The target, a cupin from Alphaproteobacteria: MARVYQREDWARHPTRQSGEWEGGEANVTVILHDSVDAGAGPRLHTHPYPETFIIEAGRAVFTVGDEELEAGPGQILVVPANTPHKFRTLGPMKSIHIHANPKFDTRWLE

The starting antibody Fv: VH: QVQLVQSGAEVKKPGASVKVSCKAFGYTFTDLPIHWVRQAPGQGLEWVGWINPKTGDTNYAQKFQGRVTMTRDTSISTAYMELSRLRSDDTAVYYCARDDVKYPAFDIWGQGTMVTVSS VL: DIQMTQSPSSVSASVGDRVTIACRASEGVIYVLNWYQQRPGKAPQLLIYAADNLHSGVPSRFSGSGSGTDFTLTINSLQPEDFATYYCQQGYWEHLTFGGGTKLEIK

The predicted pose of the binder on its target:
Amino acid sequence: MARVYQREDWARHPTRQSGEWEGGEANVTVILHDSVDAGAGPRLHTHPYPETFIIEAGRAVFTVGDEELEAGPGQILVVPANTPHKFRTLGPMKSIHIHANPKFDTRWLE
Amino acid sequence: QVQLVQSGAEVKKPGASVKVSCKAFGYTFTDLPIHWVRQAPGQGLEWVGWINPKTGDTNYAQKFQGRVTMTRDTSISTAYMELSRLRSDDTAVYYCARDDVKYPAFDIWGQGTMVTVSS
Amino acid sequence: DIQMTQSPSSVSASVGDRVTIACRASEGVIYVLNWYQQRPGKAPQLLIYAADNLHSGVPSRFSGSGSGTDFTLTINSLQPEDFATYYCQQGYWEHLTFGGGTKLEIK
């Protein structure tokens, strides 16, 4: 049977379209990223699964392994499993981050 | 067993510098980040930055960028935090803390070092 | 930097009461939200990590919940030794931040 998850039930940021949803049996976990400042981003980390970044608005510089690259609207960036990565926004940014896993599993390097 | 032991209290004048030490015991010093957190009298906790003891890499809170330097001496398992151009509002207890490798949380804290900045 | 807002800033309660403390982040901090207890004159001590996991040795009367930007710490059946200040802390973003603290006073 199909299951419907209302955004307001799991993405409850009072003023932004931010949220985190651990999909469980759906086998994916989703972050809705919505930030207004440049320089936002997580510490360097890895996952034992791939992570996909869908950029809807704004731009960021991603560190993936030994490489840096800039990504923006209309792009999808895929970070392979067990690959060190982080990003820093260059301004306001909206993106969807998909973890290929039922729940978050993050190994911090910093 | 596992502990972080900090240097003693300091009294400084505005414009001076202070260097606080944090010696690690009971684990391999280079395995885990060391963070510095301060607390002004009657106030909350404020993150200052961290150092990777293996590489010497650092990351500082924006507020302290240009005034703080974090270093370490791996031969004596000791981390240091130096704060320059001191102001009266830098008066605080300065803690070092260890980040847990599996969970990004501070599971071991030093006893704190009181730094007083007064004319 | 990410702002962490705690409420209330202080609370008075009686032994045996249930106390709830709220923490709100200005951006999603995923699951990386920690709670610390600080007794007067002492260094902070880790209570709860990753939103809802009790640190080793922490009594079961403490619990955490929440996700995204909204988190709570609950103390069931308050004890005299719970007199302290409580801080939330996010560790997801590059620059770590703490909430302003909640001072718990026992009547």
């Amino acid at each position: 049977m199909a299951r419907v998850y209302q955004r307001e039930d799991w993405a409850r940021h009072p003023t932004r379209q931010s949220g985190e949803w651990e999909g469980g049996e759906a086998n994916v976990t989703v972050i809705l990223h919505d930030s207004v400042d440049a320089g936002a981003g997580p510490r360097l980390h890895t996952h034992p699964y791939p992570e996909t970044f869908i950029i809807e608005a704004g731009r960021a510089v991603f560190t993936v392994g030994d490489e840096e690259l800039e990504a923006g609207p209309g792009q999808i960036l895929v970070v392979p499993a067990n690959t060190p990565h982080k990003f820093r926004t260059l301004g306001p940014m909206k993106s969807i981050h998909i973890h290929a896993n039922p729940k978050f599993d993050t190994r911090w390097l910093e | 067993q596992v502990q972080l032991v900090q240097s003693g209290a300091e009294v400084k004048k505005p414009g001076a510098s202070v260097k606080v030490s944090c010696k690690a015991f009971g684990y391999t010093f280079t395995d885990l980040p060391i963070h510095w957190v301060r607390q002004a009298p009657g106030q909350g906790l404020e993150w200052v930055g961290w150092i990777n003891p293996k590489t010497g890499d650092t990351n500082y809170a924006q507020k302290f960028q240009g005034r703080v330097t974090m270093t370490r001496d791996t031969s004596i398992s000791t981390a240091y935090m130096e704060l320059s151009r001191l102001r009266s509002d830098d008066t605080a207890v300065y803690y070092c803390a260890r980040d847990d490798v599996k969970y990004p949380a501070f599971d071991i804290w030093g006893q704190g070092t009181m730094v007083t900045v007064s004319s | 930097d990410i702002q962490m807002t705690q409420s209330p800033s202080s609370v008075s309660a009686s032994v045996g009461d249930r106390v709830t403390i709220a923490c709100r982040a200005s951006e999603g901090v995923i699951y990386v939200l920690n709670w610390y207890q600080q007794r007067p004159g002492k260094a902070p001590q880790l209570l709860i990590y990753a939103a809802d996991n009790l640190h080793s040795g922490v009594p079961s009367r403490f619990s955490g919940s929440g996700s995204g930007t909204d988190f709570t710490l609950t103390i069931n059946s308050l004890q005299p030794e719970d007199f302290a200040t409580y801080y939330c802390q996010q560790g997801y973003w590059e620059h770590l931040t703490f909430g302003g603290g909640t001072k718990l006073e026992i009547k």

The site consisted mostly of target loops, notably Ala40 to Arg43 and a stretch bearing Phe104, Thr106, Trp108 and Glu110. Light-chain CDR-L3 lay along the first, while both antibody chains met the second. Residues are numbered sequentially along each chain. All structures and binding outcomes here were predicted by computation, and none was measured.

## Mutant 1: light-chain 92

Swapping light-chain Tyr92 to Phe was predicted to weaken binding. The tyrosine had rested against target Pro42 and Trp108, with its backbone hydrogen-bonded to that of Arg43. Only a hydroxyl was removed, yet the mutant could not be placed reliably, suggesting that polarity mattered here. The starting design remained the parent.

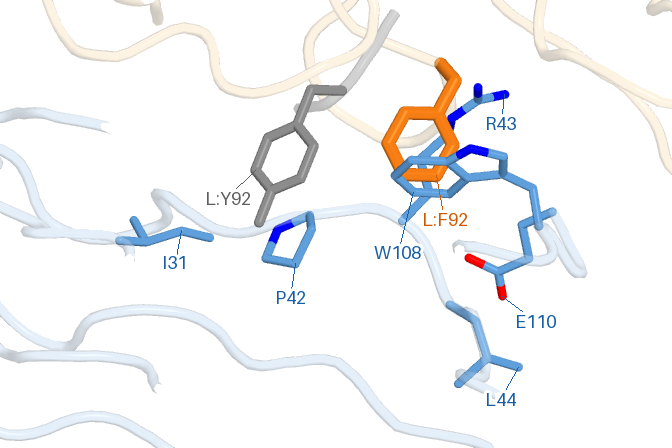
Light-chain Tyr92 (gray) to Phe (orange), overlaid on the parent's pose, with target Pro42, Arg43 and Trp108 in blue. In every panel, a dashed line is a polar contact in that particular model; the text counts only contacts that most of the models share.

## Mutant 2: heavy-chain 50

Heavy-chain Trp50 to Arg left the ranking essentially unchanged and was not kept. This CDR-H2 position lost its contact with target Glu110 and brought a positive charge near target Arg43. New contacts may have compensated: heavy-chain Pro33 met Glu110, and light-chain Glu94 formed a salt bridge with target Lys86.

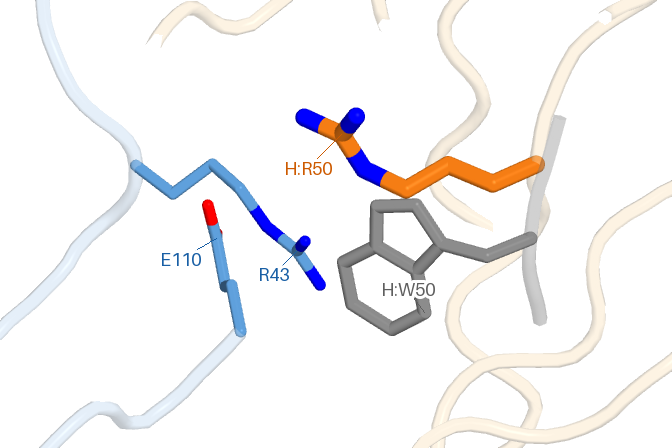
Heavy-chain Trp50 to Arg, beside target Arg43 and Glu110.

## Mutant 3: CDR-H3, L1 and L3

Heavy-chain Pro104 to Asn and Ala105 to Thr, combined with light-chain Tyr31 to Asn and Tyr92 to Leu, ranked lower than the parent. Pro104 and Tyr92 had both touched target Trp108, and Tyr31 had engaged target Phe104 and Thr106. No dependable pose emerged, and no single swap could be blamed.

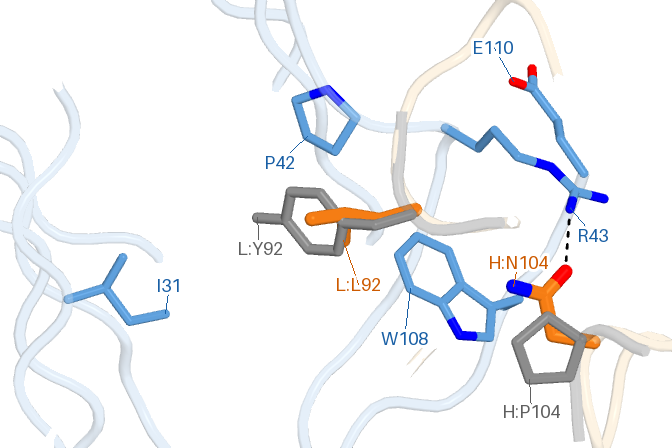
Light-chain Tyr92 to Leu and heavy-chain Pro104 to Asn, near target Pro42, Arg43 and Trp108.

## Mutant 4: around target Arg43 and Phe104

Heavy-chain Asp99 to Ser, with light-chain Tyr31 to Arg, Gly91 to Asn and Leu96 to Ile, was computed to be about neutral and was not carried forward. Target Arg43 lost its salt bridge to Asp99 and its contact with Leu96, while position 31 let go of the target. Asn91 added a hydrogen bond to Arg43, perhaps offsetting these losses.

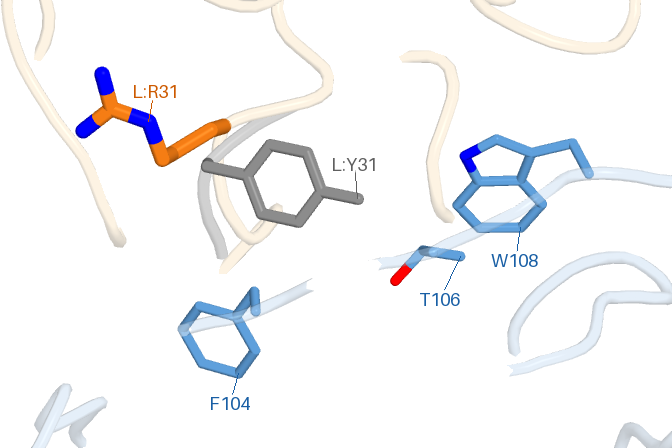
Light-chain Tyr31 to Arg, with target Phe104, Thr106 and Trp108.

## Mutant 5: CDR-L1 and L3

A mutant carrying light-chain Gly28 to Ser, Tyr92 to Leu, Glu94 to Thr and His95 to Arg was expected to be a weaker binder. In the parent, Tyr92 and Glu94 paired their backbones with target Arg43 and Gly41, whereas Gly28 and His95 made little or no contact. That pairing may have been disturbed, but the mutant's pose was too uncertain to tell.

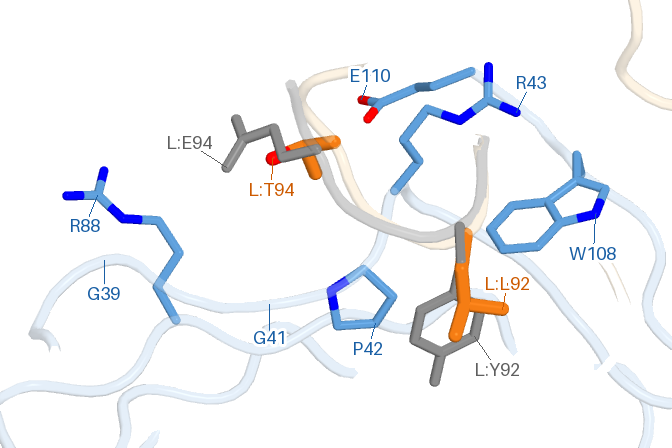
Light-chain Tyr92 to Leu and Glu94 to Thr, overlaid on the parent's pose near target Gly41, Pro42 and Arg43.

## Mutant 6: light-chain 91

Light-chain Gly91 to Glu was computed to be unfavorable. The glycine backbone had hydrogen-bonded to target Arg43. An acid beside an arginine might seem attractive, but no convincing complex resulted, possibly because there was little room for a long side chain.

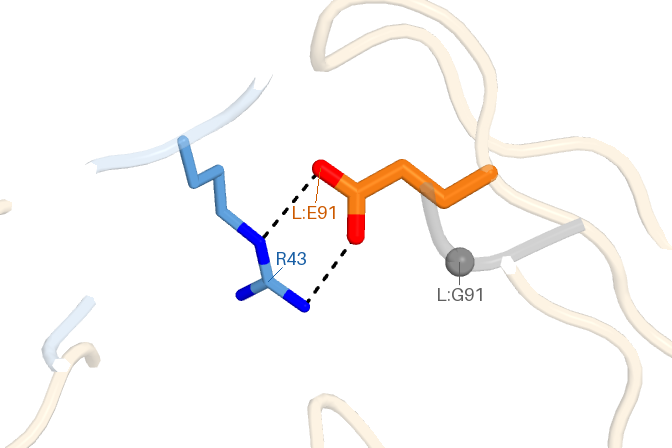
Light-chain Gly91 to Glu, beside target Arg43.

## Mutant 7: light-chain 92

With light-chain Tyr92 swapped to Val, the design ranked lower. The ring that had met target Pro42 and Trp108 was gone, and the antibody found no well-defined position. Like phenylalanine, valine is nonpolar, and its branching next to the backbone may also have strained the loop.

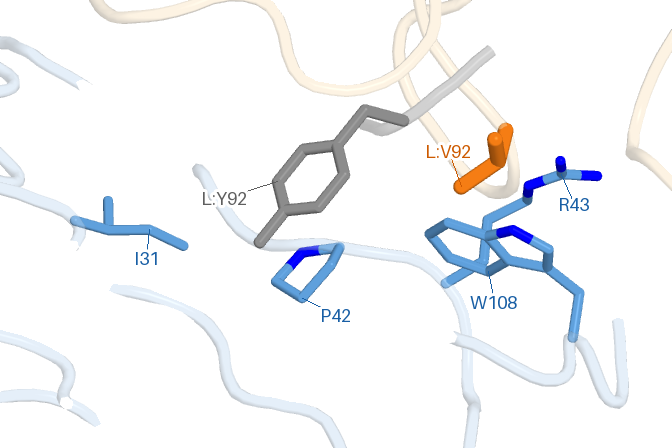
Light-chain Tyr92 to Val, overlaid on the parent's pose with target Pro42, Arg43 and Trp108.

## Mutant 8: CDR-H2, H3, L1 and L3

Heavy-chain Asp57 to Lys and Tyr103 to Leu, together with light-chain Val32 to Tyr and Gly91 to Ala, were predicted to strengthen binding. Val32 had touched only target Trp108, but the larger tyrosine reached Thr106 too. Ala91 retained the backbone bond to target Arg43, and neither heavy-chain position made steady contact.

Elsewhere, light-chain Glu94 gained a salt bridge with target Lys86, while light-chain Ile30 and Gly68 lost backbone bonds to target Glu20. Broader packing may have helped, although no swap was tested alone. This mutant became the parent.

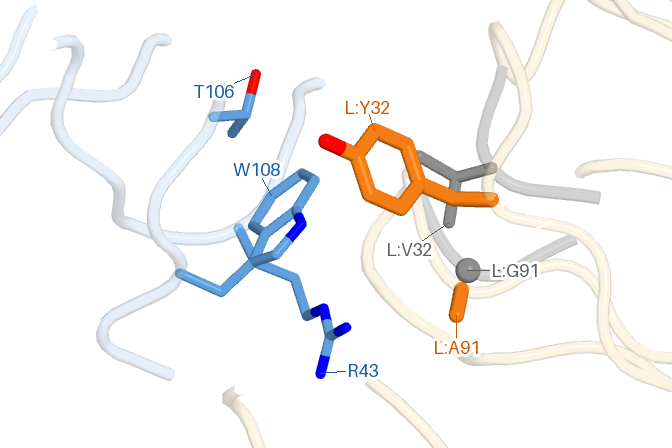
Light-chain Val32 to Tyr and Gly91 to Ala, with target Arg43, Thr106 and Trp108.

## Mutant 9: heavy-chain 101

Heavy-chain Val101 to Leu ranked far higher than the parent. Valine at this CDR-H3 position had contacted only target Glu110, whereas leucine lay against Trp108, Leu109 and Glu110. Its extra carbon probably supplied the reach to bury more nonpolar surface along this loop. The swap was carried forward.

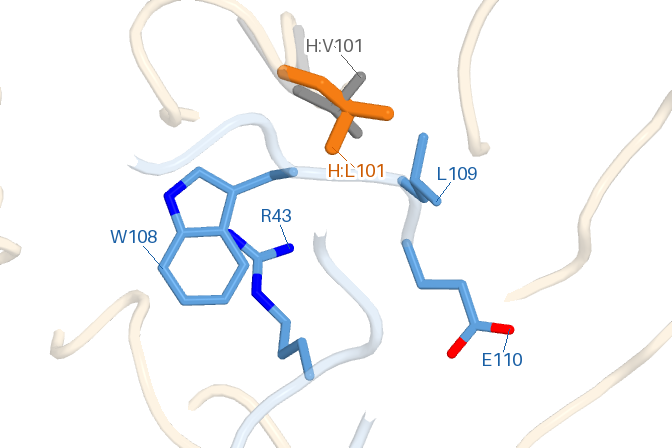
Heavy-chain Val101 to Leu, with target Trp108, Leu109 and Glu110.

## Mutant 10: light-chain 92

Changing light-chain Tyr92 to Ser was computed to be favorable, giving a new parent. Serine gave up target Pro42 but kept the Trp108 contact and the backbone bond to Arg43, so the contacts alone did not explain the gain. Serine and tyrosine share a hydroxyl that phenylalanine, valine and leucine lack. This suggested a preference for polarity, although those residues were tried in an earlier parent.

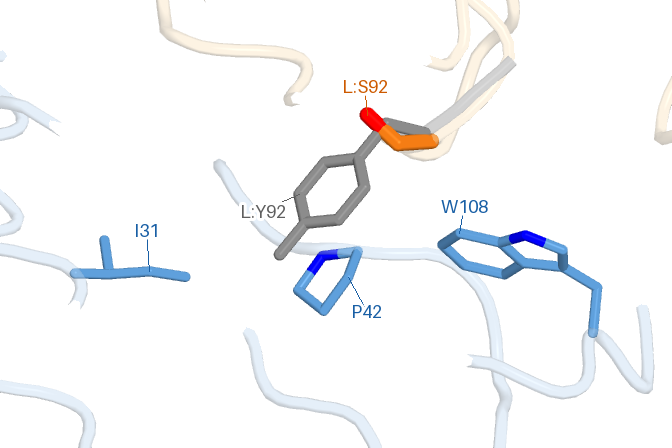
Light-chain Tyr92 to Ser, near target Ile31, Pro42 and Trp108.

## Mutant 11: CDR-H3, L1 and L3

Combining heavy-chain Leu101 to Trp with light-chain Ile30 to Met, Trp93 to Asn and Glu94 to Asp was expected to give a far weaker binder. All four original residues had contacted the target. Trp93 had covered target His33, Ala40 and Gly41, and Glu94 had formed salt bridges with target Lys86 and Arg88. Their smaller replacements may have fallen short, but without a trustworthy pose the cause remained open.

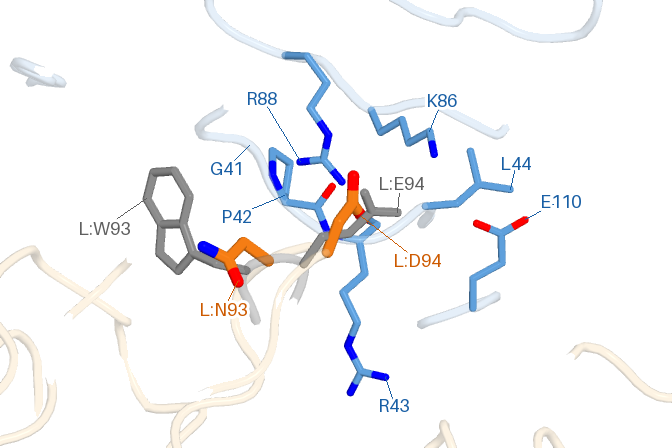
Light-chain Glu94 to Asp and Trp93 to Asn, overlaid on the parent's pose near target Gly41, Lys86 and Arg88.

## Mutant 12: heavy-chain 104

Heavy-chain Pro104 to Ser was predicted to weaken binding greatly. Serine still touched target Trp108 and even added a hydrogen bond to Arg43. However, light-chain Ser92 lost contact with Trp108, and heavy-chain Lys57, which by then reached target Glu110, no longer lay against it. Proline's rigid ring may have held CDR-H3 in a shape worth more than the added bond.

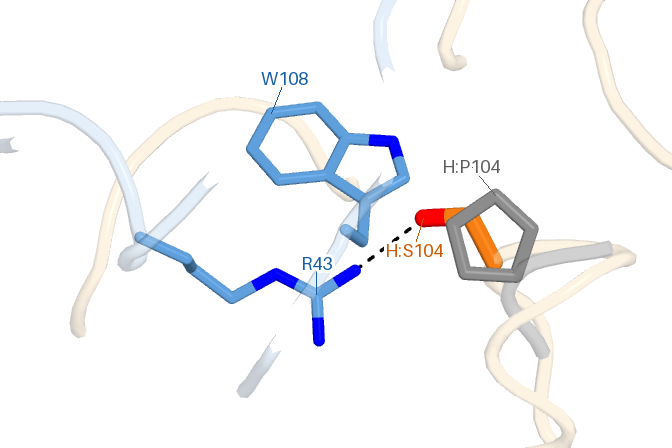
Heavy-chain Pro104 to Ser, beside target Arg43 and Trp108.

## Mutant 13: CDR-H2, H3 and L3

Heavy-chain Asn59 to Arg and Asp99 to Asn, with light-chain Ala91 to His and Leu96 to Val, ranked far lower. Asp99, Ala91 and Leu96 had all engaged target Arg43, and the mutant had no reliable placement. Since mutant 4 had tolerated losing the contacts at 99 and 96, crowding by His91 was a plausible cause, though not an isolated one.

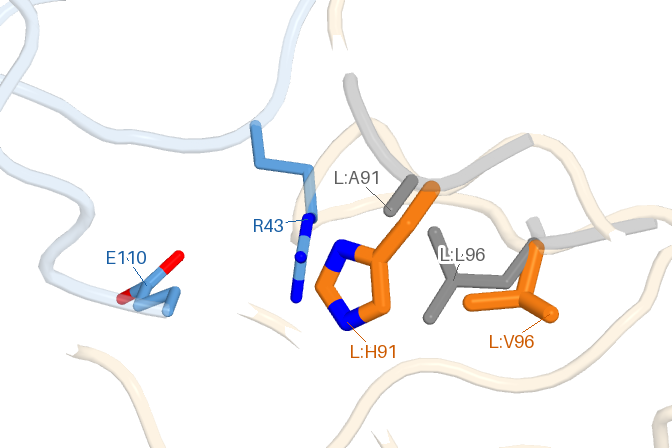
Light-chain Ala91 to His and Leu96 to Val, overlaid on the parent's pose with target Arg43 and Glu110.

## Mutant 14: light-chain 30

The swap of light-chain Ile30 to Arg was computed to be strongly unfavorable. Both side chains lay against target Glu20 and Phe104, but arginine formed no salt bridge with the glutamate. Packing was also lost between heavy-chain Lys57 and target Glu110, and between light-chain Thr69 and target His13. An unpaired charge may have been costly where isoleucine had fitted.

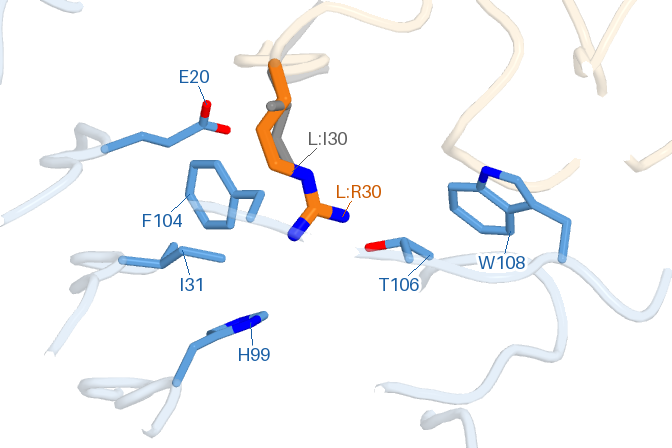
Light-chain Ile30 to Arg, among target Glu20, Ile31 and Phe104.

## Mutant 15: heavy-chain 101

With heavy-chain Leu101 swapped to Arg, the antibody was expected to be a much weaker binder. Arginine preserved the contacts with target Trp108, Leu109 and Glu110 and added a hydrogen bond to the Leu109 backbone, but the same Lys57 and Thr69 contacts disappeared. The new bond probably could not repay the cost of partly removing a charge from water.

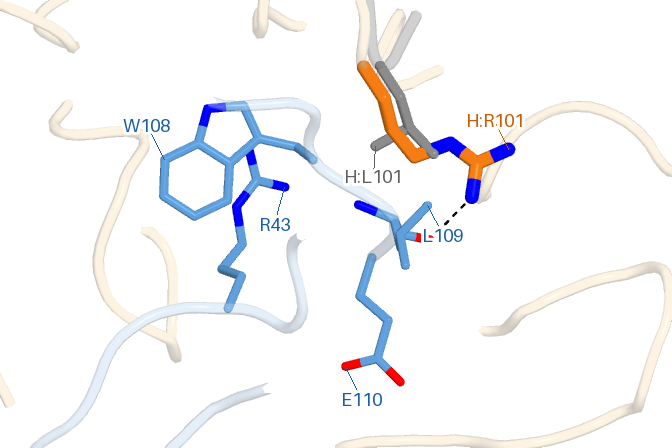
Heavy-chain Leu101 to Arg, with target Arg43, Trp108, Leu109 and Glu110.

## What the target wants

The best design was mutant 10, which ranked far higher than the start: VH: QVQLVQSGAEVKKPGASVKVSCKAFGYTFTDLPIHWVRQAPGQGLEWVGWINPKTGKTNYAQKFQGRVTMTRDTSISTAYMELSRLRSDDTAVYYCARDDLKLPAFDIWGQGTMVTVSS VL: DIQMTQSPSSVSASVGDRVTIACRASEGVIYYLNWYQQRPGKAPQLLIYAADNLHSGVPSRFSGSGSGTDFTLTINSLQPEDFATYYCQQASWEHLTFGGGTKLEIK

It carried heavy-chain Lys57, Leu101 and Leu103, and light-chain Tyr32, Ala91 and Ser92.

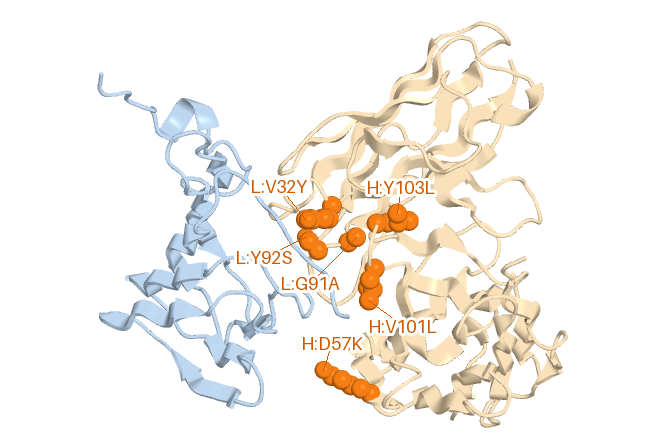
The final complex, with the target pale blue, the antibody pale orange and side chains that differ from the start as orange spheres.

The predictions favored largely nonpolar packing along target Phe104 to Glu110: leucine at heavy-chain 101, proline at heavy-chain 104 and isoleucine at light-chain 30, accompanied by tyrosines at light-chain 31 and 32. Along target Gly41 to Arg43, they favored backbone hydrogen bonds from CDR-L3, with a small residue at light-chain 91 and serine at 92. Light-chain Trp93 covered the neighboring surface, and light-chain Glu94 and heavy-chain Asp99 paired with basic target residues, although none of these three was tested alone.

The predictions argued against arginine at heavy-chain 101 or light-chain 30, serine at heavy-chain 104, long or bulky side chains at light-chain 91, and purely nonpolar ones at light-chain 92.